The target is the Lcl C-terminal domain-containing protein from Oceanospirillaceae.

Target sequence: MHRYFMVCMLLLGSSYSGLVSANDDGFSGRFTVHEDGVVLDTLTGLTWQRCSLGARWQAEQGCLGEPELMTLAEAKFAAAQSGDGWRVPSIEELYSLVAPEQVNPAINATVFPDIIDSSEGAPYWSVTPIAELPPLTYYVDFMSGRVDGHSDGFALSVRLVRGE

Starting minibinder sequence: ETERERERERERERAKELIVELVYVIEAIKMMERELRKEGGEEAKEIIKELKKIKKELKRQLRKIFSNYPDNSSLTFLFIQLN

The predicted pose of the binder on its target:
């Protein structure tokens, strides 16, 4: 038995489209945006910072500043400094924000307004290592919605999550 | 039959080594692209264009290796995404 069979659990994201097809409120009811710059995702029960690290939420003005590119180690340190249970997401948590019917960006940009398309897209760190390919760690490019990997020393954007 | 099984196992080990080597080359190309992007200019843009072609070919080779390596079929999700 090889450990490679455990990777099949990462395909749970494919069931995501089934949630959109029902007579639910669609994407309009999924996110609850709070005035303090925190977003509750009612589909997953996770709570997200509305702004990427490096930007700050300001009522009436949105995310002031720009996402700061951080190595994974810097991102984990910044999450710890934020307190209140904030952490860098797992790849599954991060991928749950991908909106498969949207492109450029592949995320609800009204809820998360600070996605900046650079020449490298909008790559965001997860904490989940690619077990088969050390030292690579998973990230999501929110312009394309694709999952990829970088070594931990690359500086990428970060969106903090908390909860379950 | 036993000798064929041993030969297949050696091929799988060589494939794993090649996968790792290709992944490191692709990562080095990504590093070069970022440094060239910081430098800017028309020369850097042309070099980046060539690096993207090389990266695309290396990713194609990775997908081919993964398709011939059945124990990793569920593990190729990331590399398919590396298109």
């Amino acid at each position: 038995m090889h450990r490679y069979f455990m990777v099949c659990m990462l395909l749970l994201g494919s069931s995501y489209s089934g949630l959109v097809s029902a007579n639910d409120d669609g994407f309009s009811g999924r996110f609850t945006v709070h005035e303090d710059g925190v977003v509750l995702d009612t589909l997953t029960g996770l709570t997200w910072q509305r702004c990427s690290l490096g930007a700050r939420w300001q009522a009436e003005q949105g995310c002031l500043g720009e996402p700061e590119l951080m190595t994974l180690a810097e991102a984990k340190f910044a999450a710890a400094q934020s307190g209140d249970g904030w952490r860098v997401p797992s790849i599954e948590e991060l991928y749950s924000l991908v909106a498969p019917e949207q492109v450029n960006p592949a995320i609800n940009a009204t809820v998360f307004p600070d996605i900046i398309d650079s020449s490298e897209g909008a790559p965001y760190w997860s904490v989940t290592p690619i077990a088969e390919l050390p030292p690579l760690t998973y990230y999501v490019d929110f312009m394309s919605g694709r999952v990829d990997g970088h070594s931990d020393g690359f500086a990428l954007s970060v969106r903090l999550v908390r909860g379950e | 039959e036993t000798e064929r099984e041993r030969e297949r196992e050696r091929e799988r080990e060589r494939a794993k080594e090649l996968i790792v080597e290709l992944v490191y080359v692709i990562e080095a190309i990504k590093m070069m692209e970022r440094e060239l992007r910081k430098e800017g200019g028309e020369e850097a843009k042309e070099i980046i264009k060539e690096l993207k072609k090389i990266k695309k070919e290396l990713k194609r080779q990775l997908r081919k290796i993964f398709s011939n390596y059945p124990d990793n079929s569920s593990l190729t999700f990331l590399f398919i995404q590396l298109n």

All structures and outcomes here are computed rather than measured, with each change in binding reflecting how a structure prediction model rates that variant's interface.

The first candidate carries Lys59Arg, in the binder's second helix, and ranks better than the starting design. The start cannot be placed reliably on the target, whereas Arg59 forms a salt bridge with target Asp148, despite lying near the like-charged target Arg146. Both side chains are positive, so the benefit probably comes from arginine's reach and broad guanidinium group. This candidate becomes the incumbent.

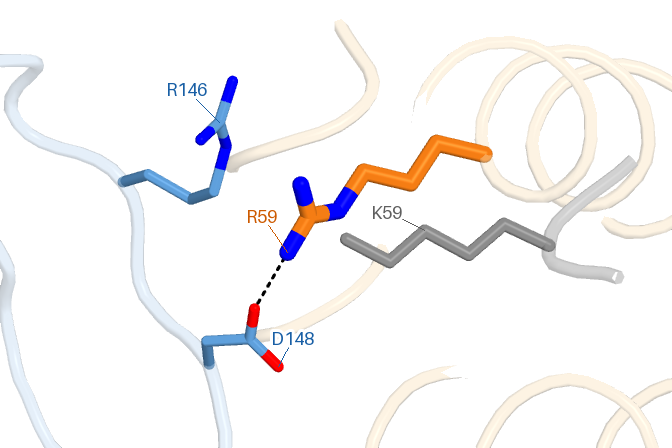
Lys59Arg beside target Arg146 and Asp148, with the old side chain gray, the new one orange and target residues blue. Only one of the repeated predictions is pictured each time, with dashes for its possible hydrogen bonds; the discussion ignores those that don't recur across predictions.

Glu27Ala, in the first helix, and Leu78Lys, in the third, together rank far worse. In the incumbent, Glu27 rests against target Leu136 and His150 and hydrogen-bonds to His150 and the Ser151 backbone, while Leu78 lies against target Asp148. The candidate has no dependable binding position. Either the lost hydrogen bonds or the new charge could be responsible, and neither substitution is kept.

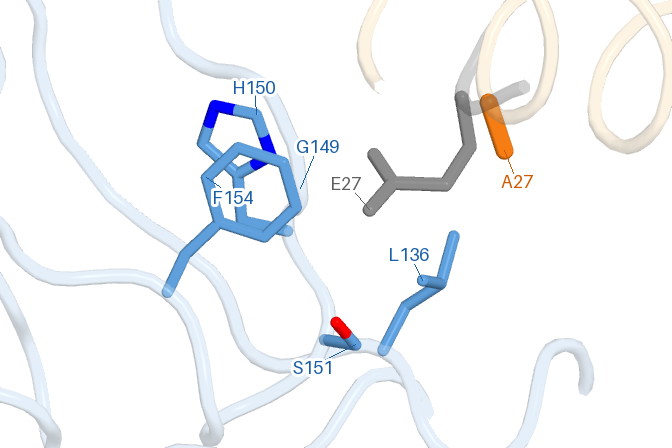
Glu27Ala laid onto the earlier pose, with target Leu136, His150, Ser151 and Phe154.

For Ile80Leu and Leu82Pro, both in the binder's C-terminal loop, the predicted effect is positive. Residue 80 contacts target Tyr95 before and after, while Pro82 settles against target Gly145, where leucine had no lasting partner. Elsewhere, binder Lys30 and Lys52 gain hydrogen bonds to target Tyr139 and the Ser119 backbone, respectively, and binder Gln81 leaves target Arg146. This comparison cannot apportion the credit, and both substitutions join the incumbent.

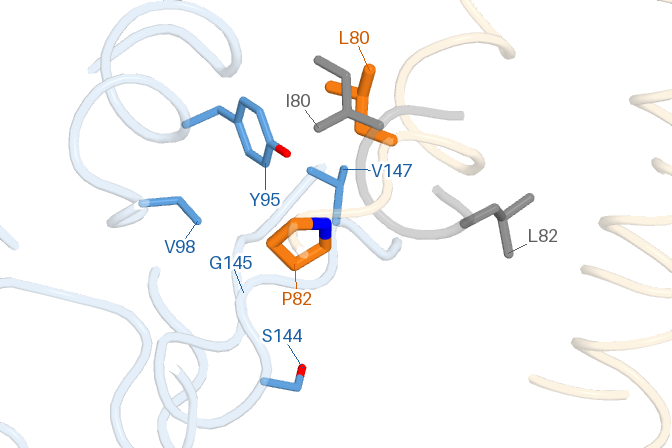
Leu82Pro and Ile80Leu near target Tyr95 and Gly145, with the old binder laid onto the new pose.

Ser73Glu, in the third helix, leaves the ranking about the same. Serine only grazes target Glu132, and glutamate makes no persistent contact. Although a few contacts change along the binder's first helix, position 73 seems too peripheral for the added charge to matter. The incumbent stands.

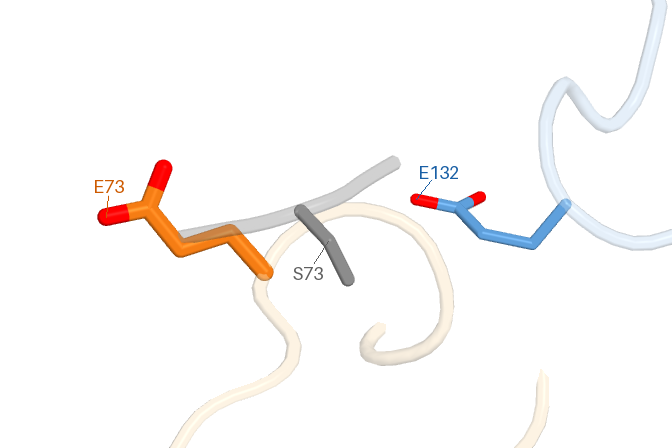
Ser73Glu beside target Glu132.

Leu78Ile, in the same helix, is predicted to diminish binding. Leucine fits against target Tyr138 and Asp148, but isoleucine merely brushes target Val147 and Asp148. The pose shifts, and binder Tyr24 exchanges its contacts with target Leu133, Pro134 and Leu136 for Pro135. Since the two side chains are isomers, the site appears sensitive to shape, and leucine stays.

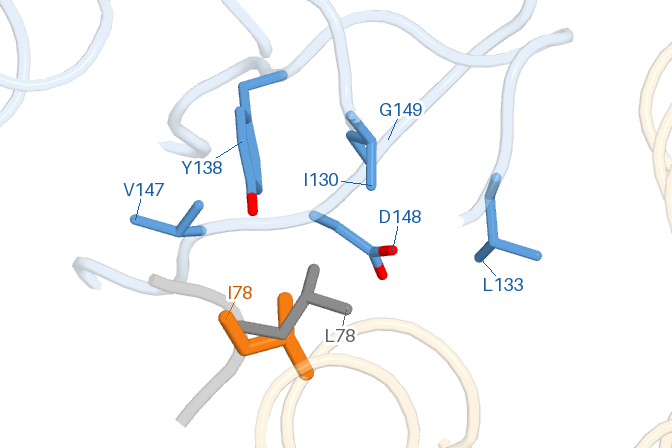
Leu78Ile among target Tyr138, Val147 and Asp148.

With Arg59Gln, in the second helix, the candidate ranks far worse and is dropped. Neutral glutamine cannot reproduce the salt bridge to target Asp148, and the model no longer settles on a placement. Lysine also gave an uncertain pose, which suggests that this arrangement depends on arginine's geometry as well as its charge.

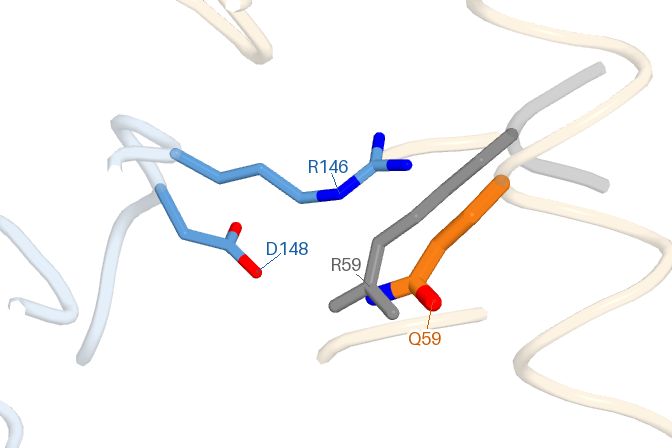
Arg59Gln beside target Arg146 and Asp148.

The predicted effect of Leu75Asn, in the third helix, is strongly negative. Leu75 nestles against target Glu132 and Leu133, whereas the asparagine candidate has no reliable docking position. A small polar amide is probably a poor cover for the target's leucine. The incumbent is unchanged.

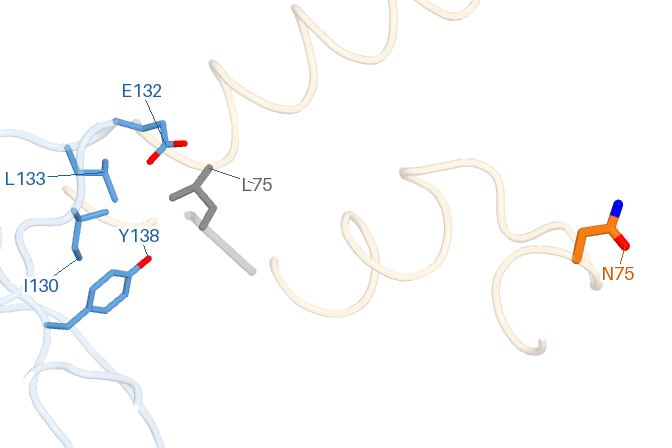
Leu75Asn laid onto the earlier pose, with target Ile130, Glu132, Leu133 and Tyr138.

Pro82Leu, a reversion in the terminal loop, ranks worse. The contact with target Gly145 disappears, as do those of binder Leu75 with target Leu133, binder Leu78 with target Tyr138, and binder Lys52 with target Ser119. Because Leu80 remains, this isolates a contribution from proline, whose ring may hold the tail in a useful conformation. Pro82 is retained.

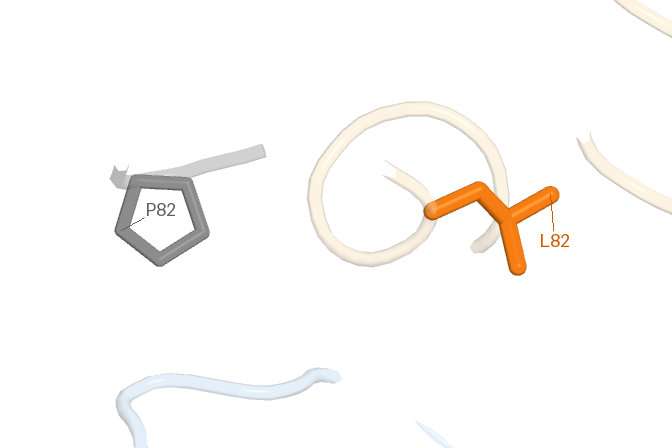
Pro82Leu with the old binder laid onto the new pose and no target residue close enough to draw.

Combining Leu75Phe in the third helix with Leu80Ile in the terminal loop has an essentially neutral predicted effect. Phe75 meets target Glu132 and Leu133 as leucine did, and Ile80 keeps the contact with target Tyr95. Binder Arg59 and Ser74 pick up contacts with target Arg146 and Glu132, respectively, without evident benefit. Both exchanges preserve hydrophobic character, and neither is adopted.

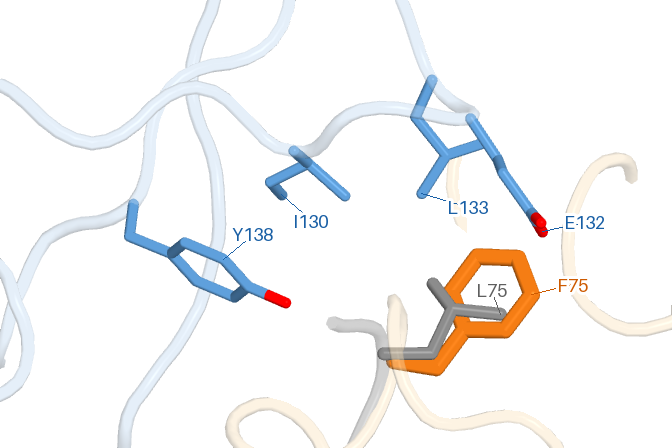
Leu75Phe among target Ile130, Glu132, Leu133 and Tyr138.

Ser73His and Phe77Tyr, both in the third helix, also rank about level with the incumbent. Histidine, like serine, only skims target Glu132. Tyr77 preserves phenylalanine's contacts with target Ile91, Glu92 and Tyr138 and adds a hydrogen bond to Glu92, while binder Arg37 loses one to the target Ser119 backbone. These changes may offset each other, and the pair is set aside.

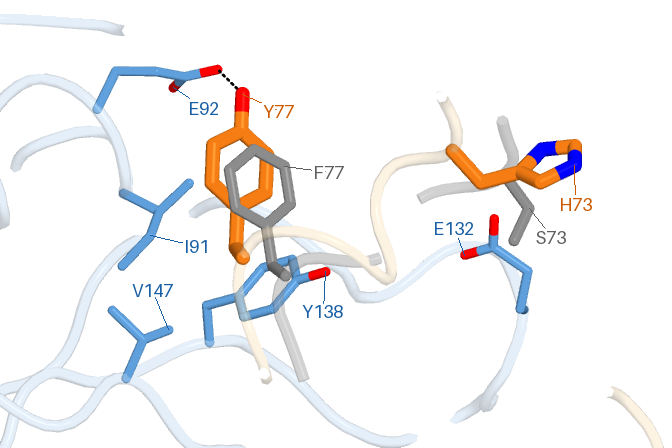
Phe77Tyr and Ser73His with target Ile91, Glu92, Glu132 and Tyr138.

On its own, Leu75Phe makes no appreciable difference to the ranking. The aromatic ring takes over leucine's contacts with target Glu132 and Leu133. Set against the asparagine result, this suggests that the position needs a sizeable hydrophobic group but is flexible about its shape. The incumbent keeps leucine.

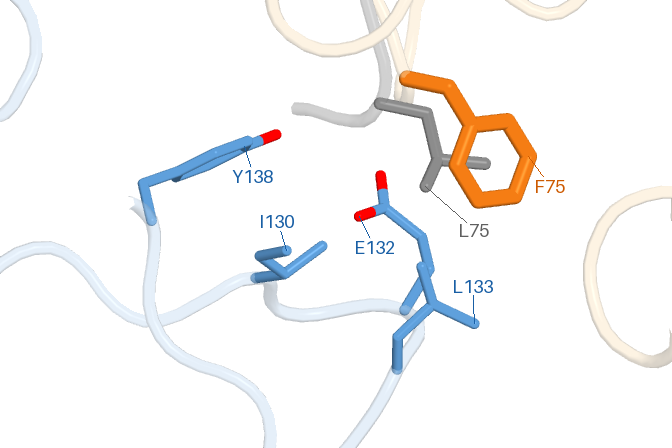
Leu75Phe alone, with target Ile130, Glu132, Leu133 and Tyr138.

Further along that helix, Leu78Phe has a negative predicted effect. The ring keeps target Tyr138 but trades Asp148 for Val147. Binder Asn83 gains a hydrogen bond to target Arg146, while binder Tyr24, Leu80 and Pro82 lose target Leu133, Tyr95 and Gly145, respectively. As with isoleucine, a differently shaped hydrophobe seems to disturb the wider fit, so Leu78 remains.

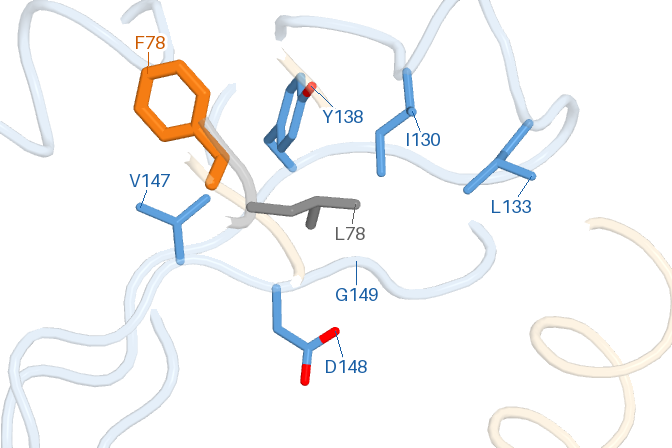
Leu78Phe among target Tyr138, Val147 and Asp148.

Asn83Ile, at the binder's C-terminus, leaves predicted binding much as it was. Asparagine touches target Val103, whereas isoleucine finds no regular partner. Binder Gln81 regains target Arg146, and binder Arg37 loses its bond to target Ser119. The terminal side chain appears to contribute little, and the substitution is not carried forward.

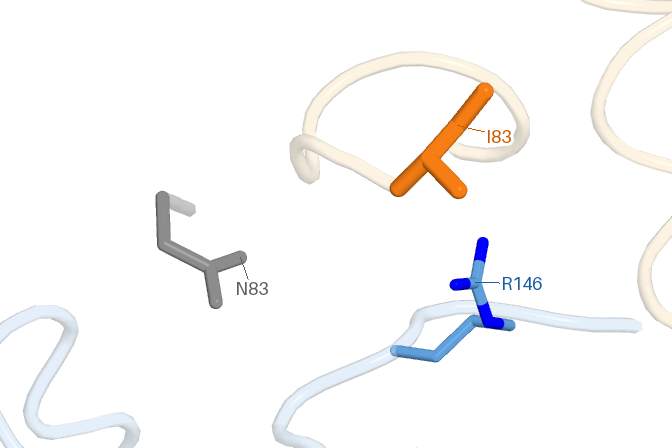
Asn83Ile near target Arg146, with the old binder laid onto the new pose.

The loop substitution Pro82His is predicted to diminish binding. Histidine fails to maintain the contact with target Gly145, and the pose moves, drawing binder Val20 and Tyr24 off target Leu133 and bringing binder Lys30 against target Phe154. Both alternatives to proline thus rank lower, consistent with a role for its rigid ring. The incumbent holds.

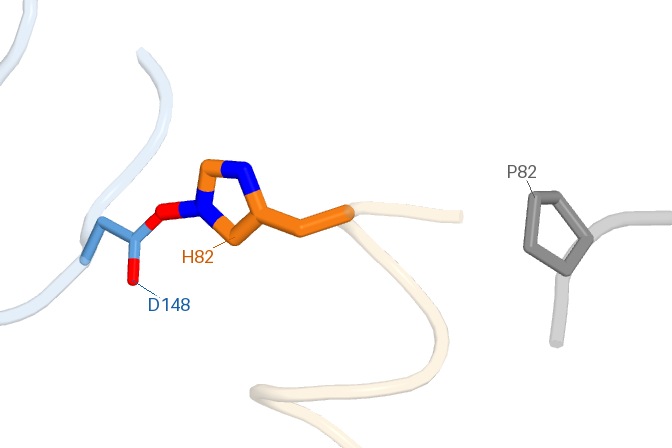
Pro82His near target Asp148, with the old binder laid onto the new pose.

Lys replaces Leu in the second helix with Leu62Lys, which is predicted to boost binding greatly. Leucine had no stable target contact, but lysine forms a salt bridge with target Asp148. The binder also shifts: its Lys16 and Ile19 replace Val23 and Tyr24 against target Leu133, and its Val20 gains target Leu136. The charge pair and the reseated first helix may both contribute. This candidate becomes the incumbent.

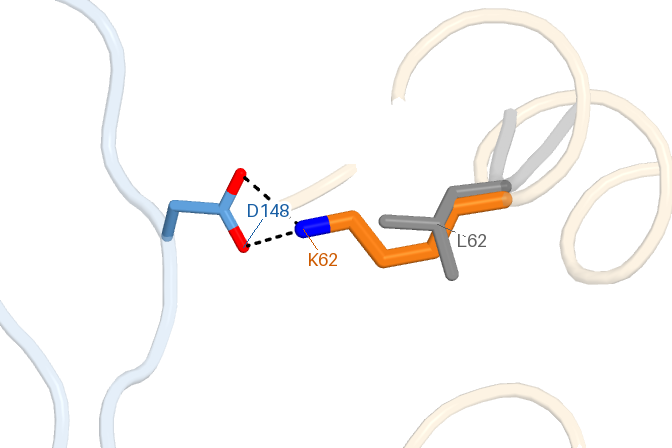
Leu62Lys beside target Asp148, with the old binder laid onto the new pose.

That incumbent is the best design overall, carrying Lys59Arg, Leu62Lys, Ile80Leu and Leu82Pro. It ranks far better than the start, and its interface is predicted with confidence.

Final sequence: ETERERERERERERAKELIVELVYVIEAIKMMERELRKEGGEEAKEIIKELKKIKKELRRQKRKIFSNYPDNSSLTFLFLQPN

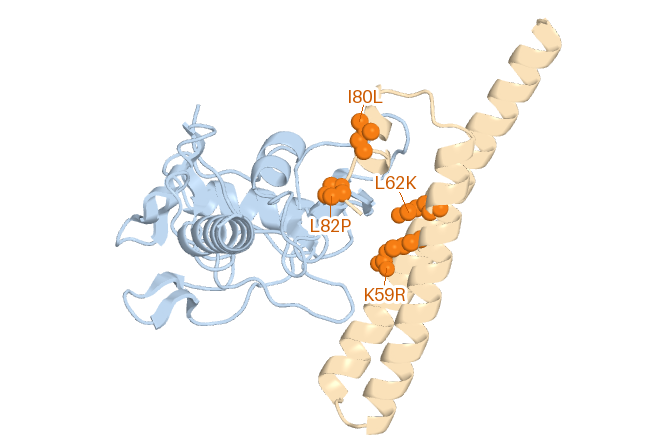
The final complex, with the target pale blue, the binder pale orange and the side chains that differ from the start as orange spheres.

The predictions favor a binder that offers target Asp148 a well-placed positive side chain. Arg59 serves in earlier poses and Lys62 in the final one. They also favor hydrophobic cover for target Leu133 and Leu136, supplied by binder Ile19, Val20, Val23 and Leu75, and a leucine at binder position 78 against target Tyr138, Val147 and Asp148.

Polar contacts complete the modelled interface, although their individual value is untested. Binder Glu27 and Lys30 hydrogen-bond to target His150, binder Arg34 and Arg37 form salt bridges with target Glu120, and binder Asn72 and Ser74 hydrogen-bond to target Glu132.

In the earlier poses, the predictions prefer proline at binder position 82 and tolerate the changes tried at 73, 77 and 83, as well as phenylalanine at 75. They disfavor glutamine or lysine at 59, asparagine at 75, isoleucine or phenylalanine at 78, leucine or histidine at 82, and the pairing of Glu27Ala with Leu78Lys.